Side-chain changes in a minibinder against the methyltransferase RsmD

The surface covered by this binder runs across strands and loops of the target, with helices on either side. It is rich in arginine, with a few aspartates and hydrophobic side chains among the positive charges. The target is the 16S rRNA (guanine(966)-N(2))-methyltransferase RsmD from Alcaligenaceae, and the binder is a 66-residue miniprotein that meets it with two helices. Nothing was measured experimentally; all structures and binding effects are computational predictions.

Target sequence: MGRTVRIIGGQYKKSTLPVLEIDGFRPTPDRVRETLYNWIDHFWYGVYEDKSVLDLFAGTGALGFEAASRGARYVLLSDQNPKVIEELRKSRDKLKADAVRINSLGVPKILERMDASRFDLVLLDPPFNSDLLETTKPYLEQILLPQGLVYIESNKPQTLNESFELLRESKAGQVYFYLFKFKRDNI

Starting binder: MLTEEEKKEALAALDEELAPVDRLFERFKRKADRSGGRNRERYRKIITKLFRIEERLQEIYQEVEQ

At the start, the binder's first helix paired Asp15 with target Arg113 and Asp22 with target Arg101. Its second helix ran from target Asp98, past Arg92 and Arg89, to Leu105 and Lys109. Each round began from the best design so far, called the parent sequence.

In round 1, changing aspartate 15 to glutamine and glutamine 58 to asparagine was predicted to reduce affinity greatly. Binder Gln15 still lay against target Arg113, but a neutral amide could not keep the salt bridge. The shorter Asn58 gave up hydrogen bonds to target Arg89 and the Ile102 backbone, bonding to Arg113 instead. Either loss could have mattered, and the starting design remained the parent.

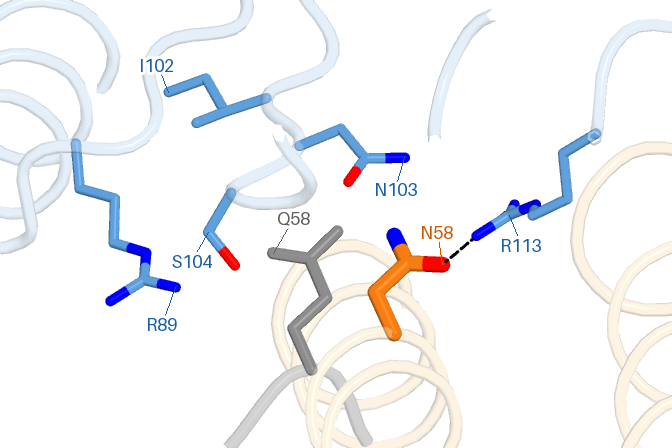
Glutamine 58 to asparagine, with the old side chain in gray, the new one in orange and target residues, including Arg89, Ile102 and Arg113, in blue. In every panel, a dashed line is a polar contact in that particular model; the discussion ignores those that don't recur across predictions.

In the round 2 model, phenylalanine 51 to leucine and glutamine 62 to serine appeared to leave the binder much worse at binding. On the second helix, Phe51 had rested against target Arg92 and Asp98, while Gln62 only grazed target Ser104. The variant could not be placed reliably, so blaming the lost ring is only an inference.

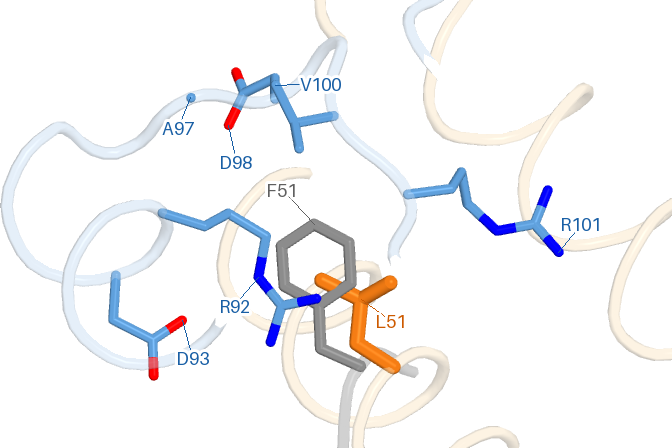
Phenylalanine 51 to leucine, near target Arg92, Asp98 and Val100.

Introduced in round 3, lysine 29 to glutamine and glutamine 62 to histidine tightened predicted binding. Binder His62 hydrogen-bonded to the side chain and backbone of target Ser104 and lay against Ser104 and Leu105; an imidazole suits such a loop by offering both polar atoms and a flat face. Binder position 29 left target Asp98 and Ala99 and merely brushed Arg73, shedding a positive charge near a basic surface. The binder also shifted, bringing its Asp15 to target Lys109, its Leu18 onto Arg113 and its Phe25 from Arg101 to Tyr74. Neither change can take sole credit, and both were carried forward.

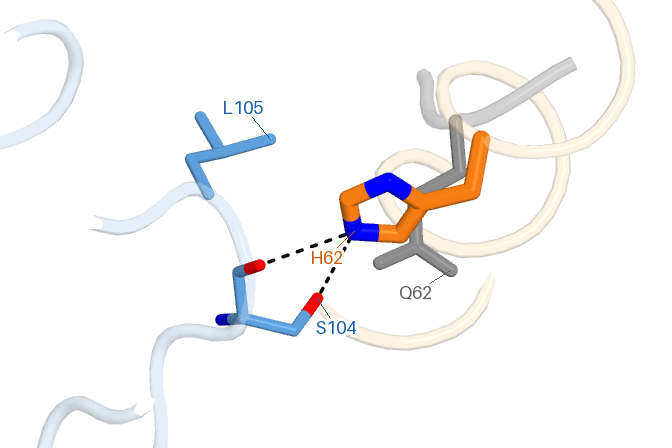
Glutamine 62 to histidine, beside target Ser104 and Leu105.

With phenylalanine 25 to isoleucine and glutamate 55 to leucine in round 4, computed binding got much worse. Binder Phe25 had leaned on target Tyr74, and Glu55 had formed salt bridges with target Arg89 and Arg92. No dependable complex emerged, but leucine cannot balance those arginines, which is a plausible part of the cost.

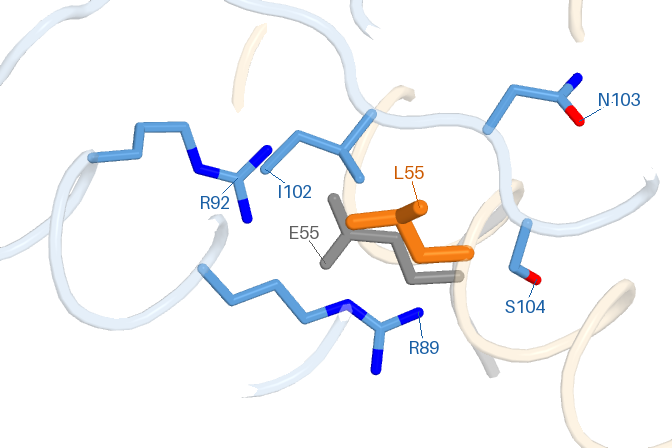
Glutamate 55 to leucine, laid onto the earlier design's pose near target Arg89 and Arg92.

In round 5, threonine 48 to methionine and arginine 52 to lysine made the modelled binder stick more tightly. Binder Thr48 had hardly reached target Asp98, whereas the longer, flexible methionine settled against both Asp98 and Arg92. Binder Lys52 kept the salt bridge to target Asp93 without the old arginine's close approach to target Arg92. Better packing, less repulsion or both may explain the gain, and the pair joined the parent sequence.

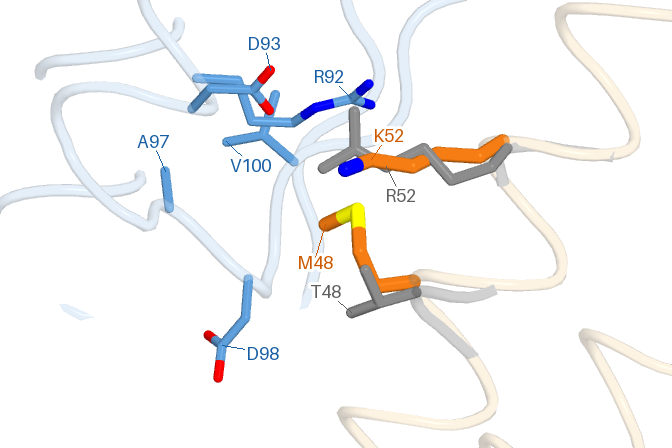
Threonine 48 to methionine and arginine 52 to lysine, with target Arg92, Asp93 and Asp98.

In round 6, glutamate 55 to aspartate and glutamate 59 to asparagine were predicted to reduce affinity relative to this new parent. Binder Asp55 still paired with target Arg89 and Arg92, but position 59 traded its salt bridge to Arg89 for a hydrogen bond. On the first helix, Asp15 lost target Lys109 and Leu18 lost target Arg113. Perhaps the shorter acid kept its partners at the expense of the fit elsewhere.

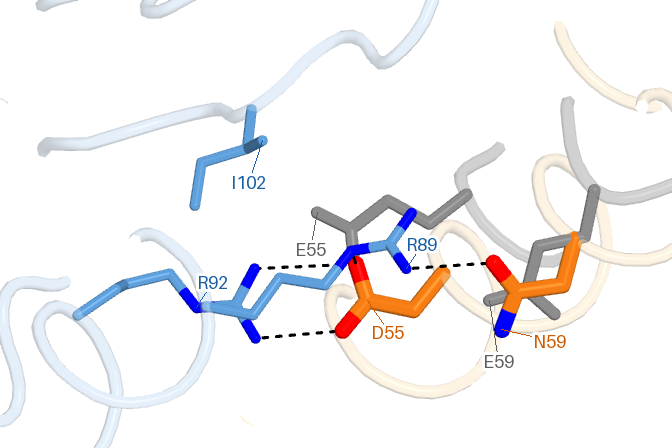
Glutamate 55 to aspartate and glutamate 59 to asparagine, with target Arg89, Arg92 and Ile102.

Aspartate 15 to glutamate and aspartate 22 to glutamine, modelled in round 7, appeared to leave a far poorer binder. In the parent, these acids had tied the first helix to target Lys109, Arg113 and Arg101. Lengthening one and neutralizing the other may have undone that attachment, although the variant's position was too uncertain to tell.

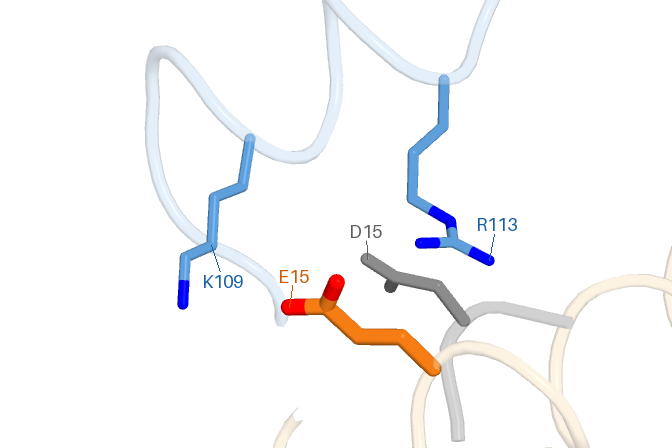
Aspartate 15 to glutamate, near target Lys109 and Arg113.

Built into the parent in round 8, phenylalanine 25 to leucine and methionine 48 to asparagine loosened predicted binding sharply. The changes removed the ring that met target Tyr74 and the long side chain that met target Arg92 and Asp98. Lost packing is a reasonable guess, with no trustworthy structure to confirm it.

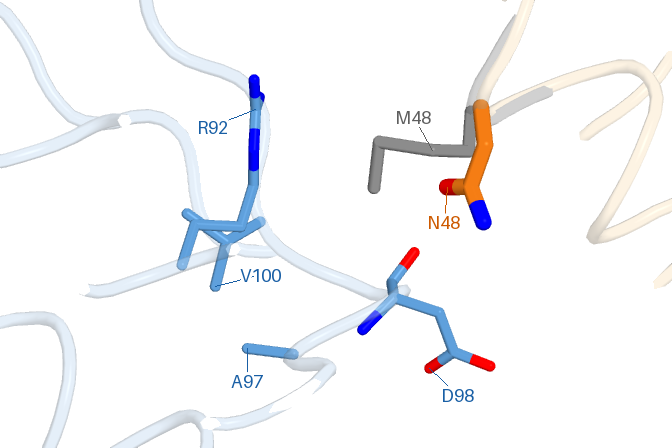
Methionine 48 to asparagine, laid onto the earlier design's pose near target Arg92 and Asp98.

In round 9, leucine 18 to glutamate and alanine 19 to leucine made the binder stick far less tightly in the model. Binder Glu18 formed a salt bridge with target Arg113 where leucine had packed, but binder Asp15 lost its bridge to target Lys109. Leu19 found no steady partner, where alanine had skimmed Arg113. An extra acid was evidently not enough, possibly because it crowded the charge of Asp15.

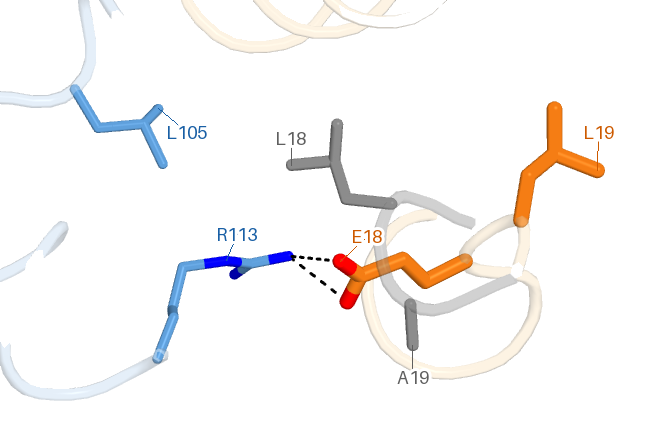
Leucine 18 to glutamate and alanine 19 to leucine, with target Leu105 and Arg113.

When it came to aspartate 22 to serine and methionine 48 to alanine in round 10, predicted binding got much worse. Serine could not reproduce the salt bridge to target Arg101, and alanine offered little to lay against target Arg92 and Asp98. The model found no convincing arrangement, perhaps because both helices lost support together.

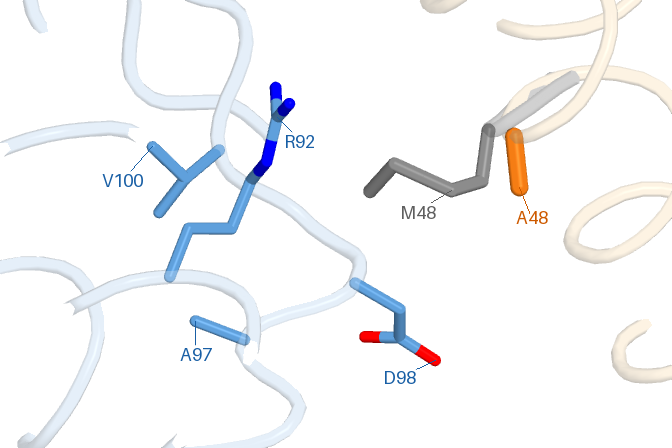
Methionine 48 to alanine, laid onto the earlier design's pose beside target Arg92 and Asp98.

Round 11 changed glutamine 29 to arginine and phenylalanine 51 to methionine, which was predicted to lower affinity substantially. Binder Met51 retained the ring's contacts with target Val100 and Arg101 and added Arg92 and Asp98, so touching more residues did not ensure a better design. Binder Arg29 put a positive charge beside target Arg73. That repulsion, or the loss of a rigid ring, may have been responsible.

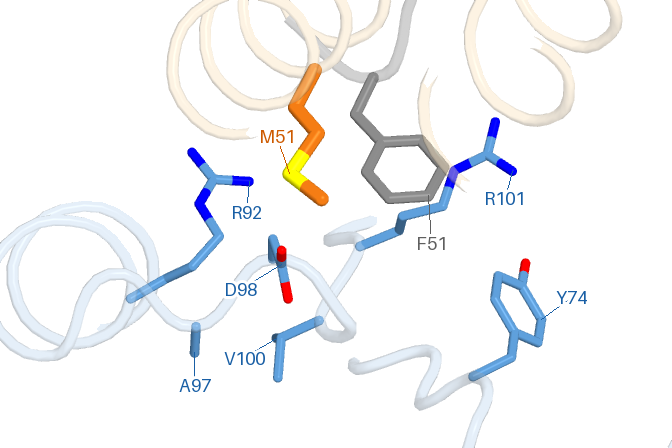
Phenylalanine 51 to methionine, among target Arg92, Asp98, Val100 and Arg101.

In the round 12 model, phenylalanine 25 to isoleucine and glutamine 29 to lysine appeared to leave the binder worse at binding. Binder position 25 moved from target Tyr74 to Arg101, while Lys29 lay on Tyr74, close to the like charge of Arg101. Binder Glu26 gained a bridge to that arginine, but Met48 lost target Arg92 and Lys52 lost target Asp93, apparently an unfavorable exchange.

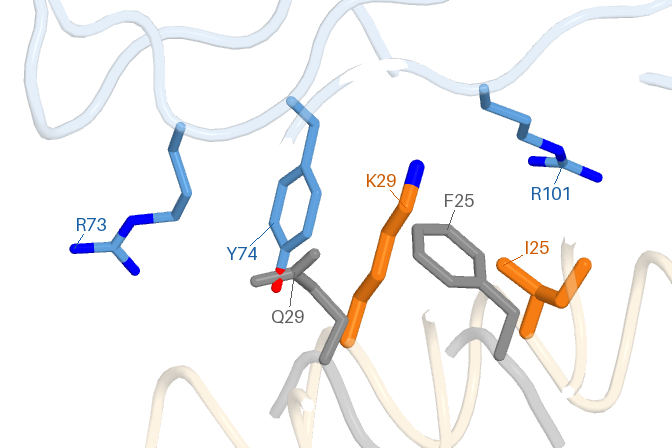
Phenylalanine 25 to isoleucine and glutamine 29 to lysine, with target Arg73, Tyr74 and Arg101.

Placed in the parent in round 13, aspartate 22 to serine and tyrosine 61 to tryptophan greatly loosened computed binding. Binder Tyr61 had lain against target Leu105 and Lys109. A bulkier indole may fit there poorly, adding to the loss of the charge facing target Arg101, but no reliable docking was available to check this.

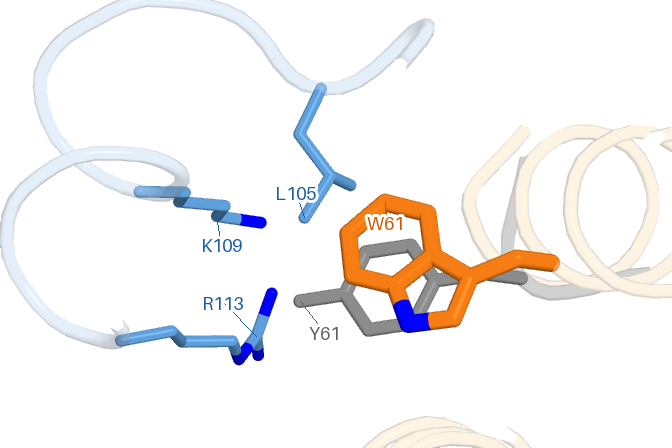
Tyrosine 61 to tryptophan, near target Leu105, Lys109 and Arg113.

In round 14, aspartate 15 to glutamate and aspartate 22 to methionine were expected to make the binder stick much less tightly. As in round 7, the acid facing target Lys109 and Arg113 grew longer, the one facing target Arg101 disappeared, and the complex was ill defined. Because both rounds included Glu15, its effect could not be separated from that of losing Asp22.

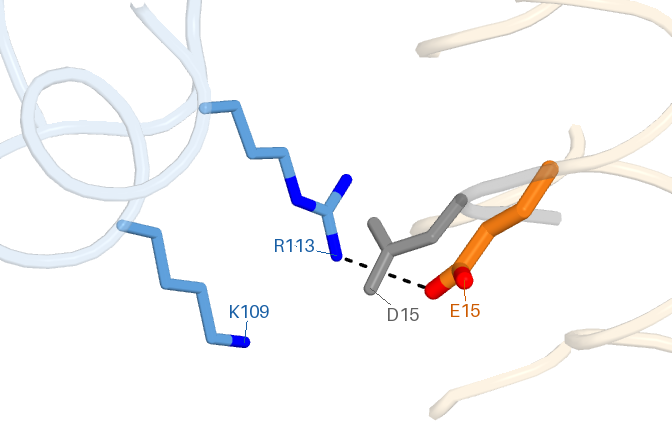
Aspartate 15 to glutamate, shown with target Lys109 and Arg113.

With phenylalanine 51 to proline and histidine 62 to glutamate in round 15, modelled binding got far worse. Proline removed the ring that met target Val100 and Arg101 and probably disturbed the second helix, while glutamate lacked histidine's flat face for target Ser104 and Leu105. The binder had no well-defined placement from which to read new contacts.

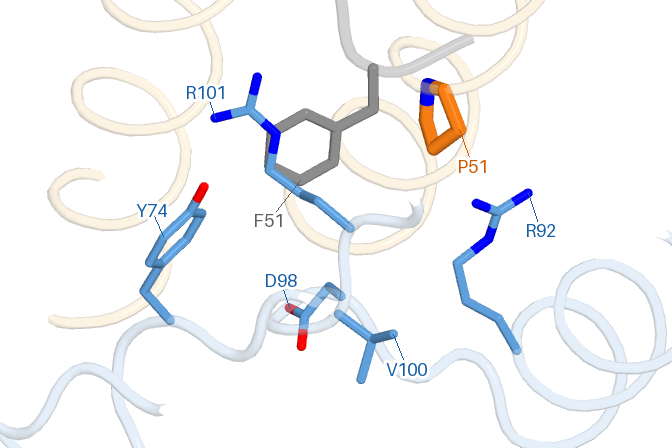
Phenylalanine 51 to proline, near target Val100 and Arg101.

In round 16, phenylalanine 51 to histidine and tyrosine 61 to tryptophan were predicted to reduce affinity steeply. The more polar His51 lay on target Arg92 instead of Val100 and Arg101, and Trp61 kept target Leu105 but lost Lys109. Binder Asp15, Leu18 and Phe25 also lost contacts, suggesting that these substitute rings seated the whole binder less well.

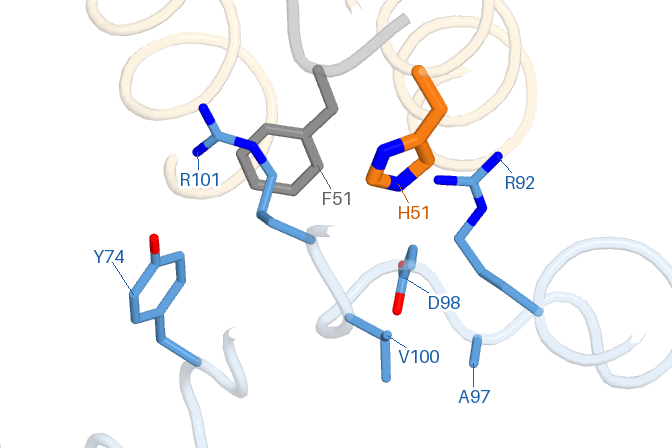
Phenylalanine 51 to histidine, with target Arg92, Val100 and Arg101.

Aspartate 22 to serine and glutamate 55 to aspartate, modelled in round 17, appeared to leave the binder weaker. Binder Ser22 replaced the salt bridge to target Arg101 with a hydrogen bond. Asp55 kept target Arg89 and Arg92, yet binder Asp15 and Leu18 lost the same contacts as in round 6. Since Ser22 was compatible with a defined complex here, its companion changes probably contributed to the larger losses in rounds 10 and 13.

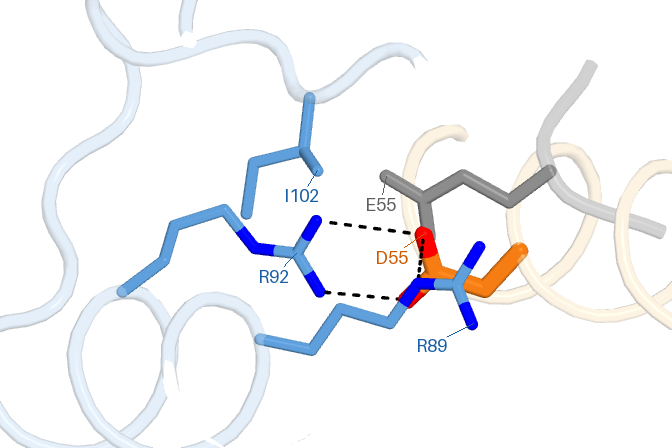
Glutamate 55 to aspartate, beside target Arg89, Arg92 and Ile102.

Introduced in round 18, phenylalanine 51 to glutamine and glutamate 55 to tyrosine loosened predicted binding severely. Binder Gln51 exchanged packing for hydrogen bonds to the backbone of target Val100 and Ile102. Tyr55 rested on target Arg89 and Ile102 without the former salt bridges, and binder Met48 and Lys52 lost target Asp98 and Asp93, respectively. The new contacts apparently could not repay those losses.

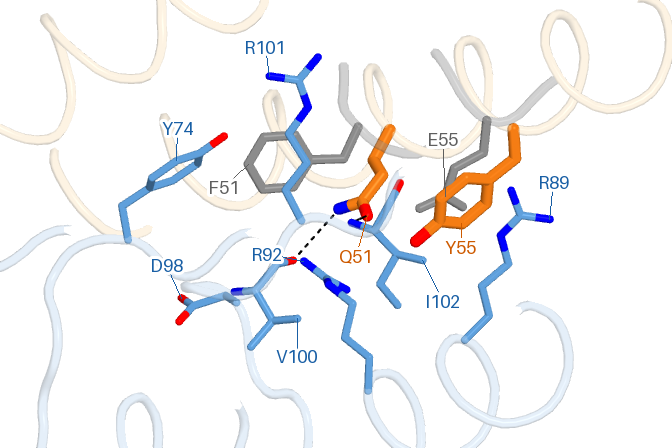
Phenylalanine 51 to glutamine and glutamate 55 to tyrosine, with target Arg89, Arg92, Val100 and Ile102.

The best design was therefore the one from round 5, carrying lysine 29 to glutamine, threonine 48 to methionine, arginine 52 to lysine and glutamine 62 to histidine. It was predicted to bind far better than the starting design, with a confidently modelled interface.

Final binder: MLTEEEKKEALAALDEELAPVDRLFERFQRKADRSGGRNRERYRKIIMKLFKIEERLQEIYHEVEQ

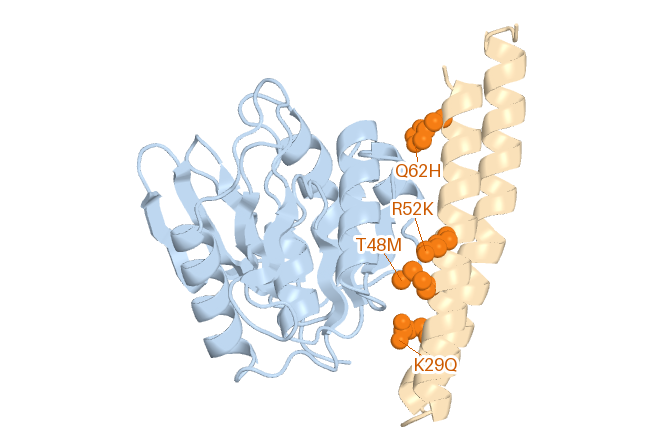
The whole final complex, with the target in pale blue, the binder in pale orange and the side chains that differ from the start as orange spheres.

Against this target, the predictions favor well-placed acids: binder Asp15 facing target Lys109 and Arg113, Asp22 and Glu54 facing target Arg101, Glu55 between target Arg89 and Arg92, and Glu59 beside Arg89. Among these they favor nonpolar packing, with binder Leu18 on target Arg113, Phe25 on target Tyr74, Met48 on target Arg92 and Asp98, Phe51 on target Val100 and Arg101, and Tyr61 on target Leu105 and Lys109. They also prefer His62 for the target's Ser104 loop, Lys52 for target Asp93 and a neutral residue at binder position 29.

Since changes always came in pairs, each preference remains an inference. On that evidence, the predictions argue against neutralizing or resizing the interface acids, replacing the rings at binder positions 25, 51 and 61, shortening Met48, putting positive charge near target Arg73 or Arg101, or giving up a packed hydrophobic side chain for another polar contact.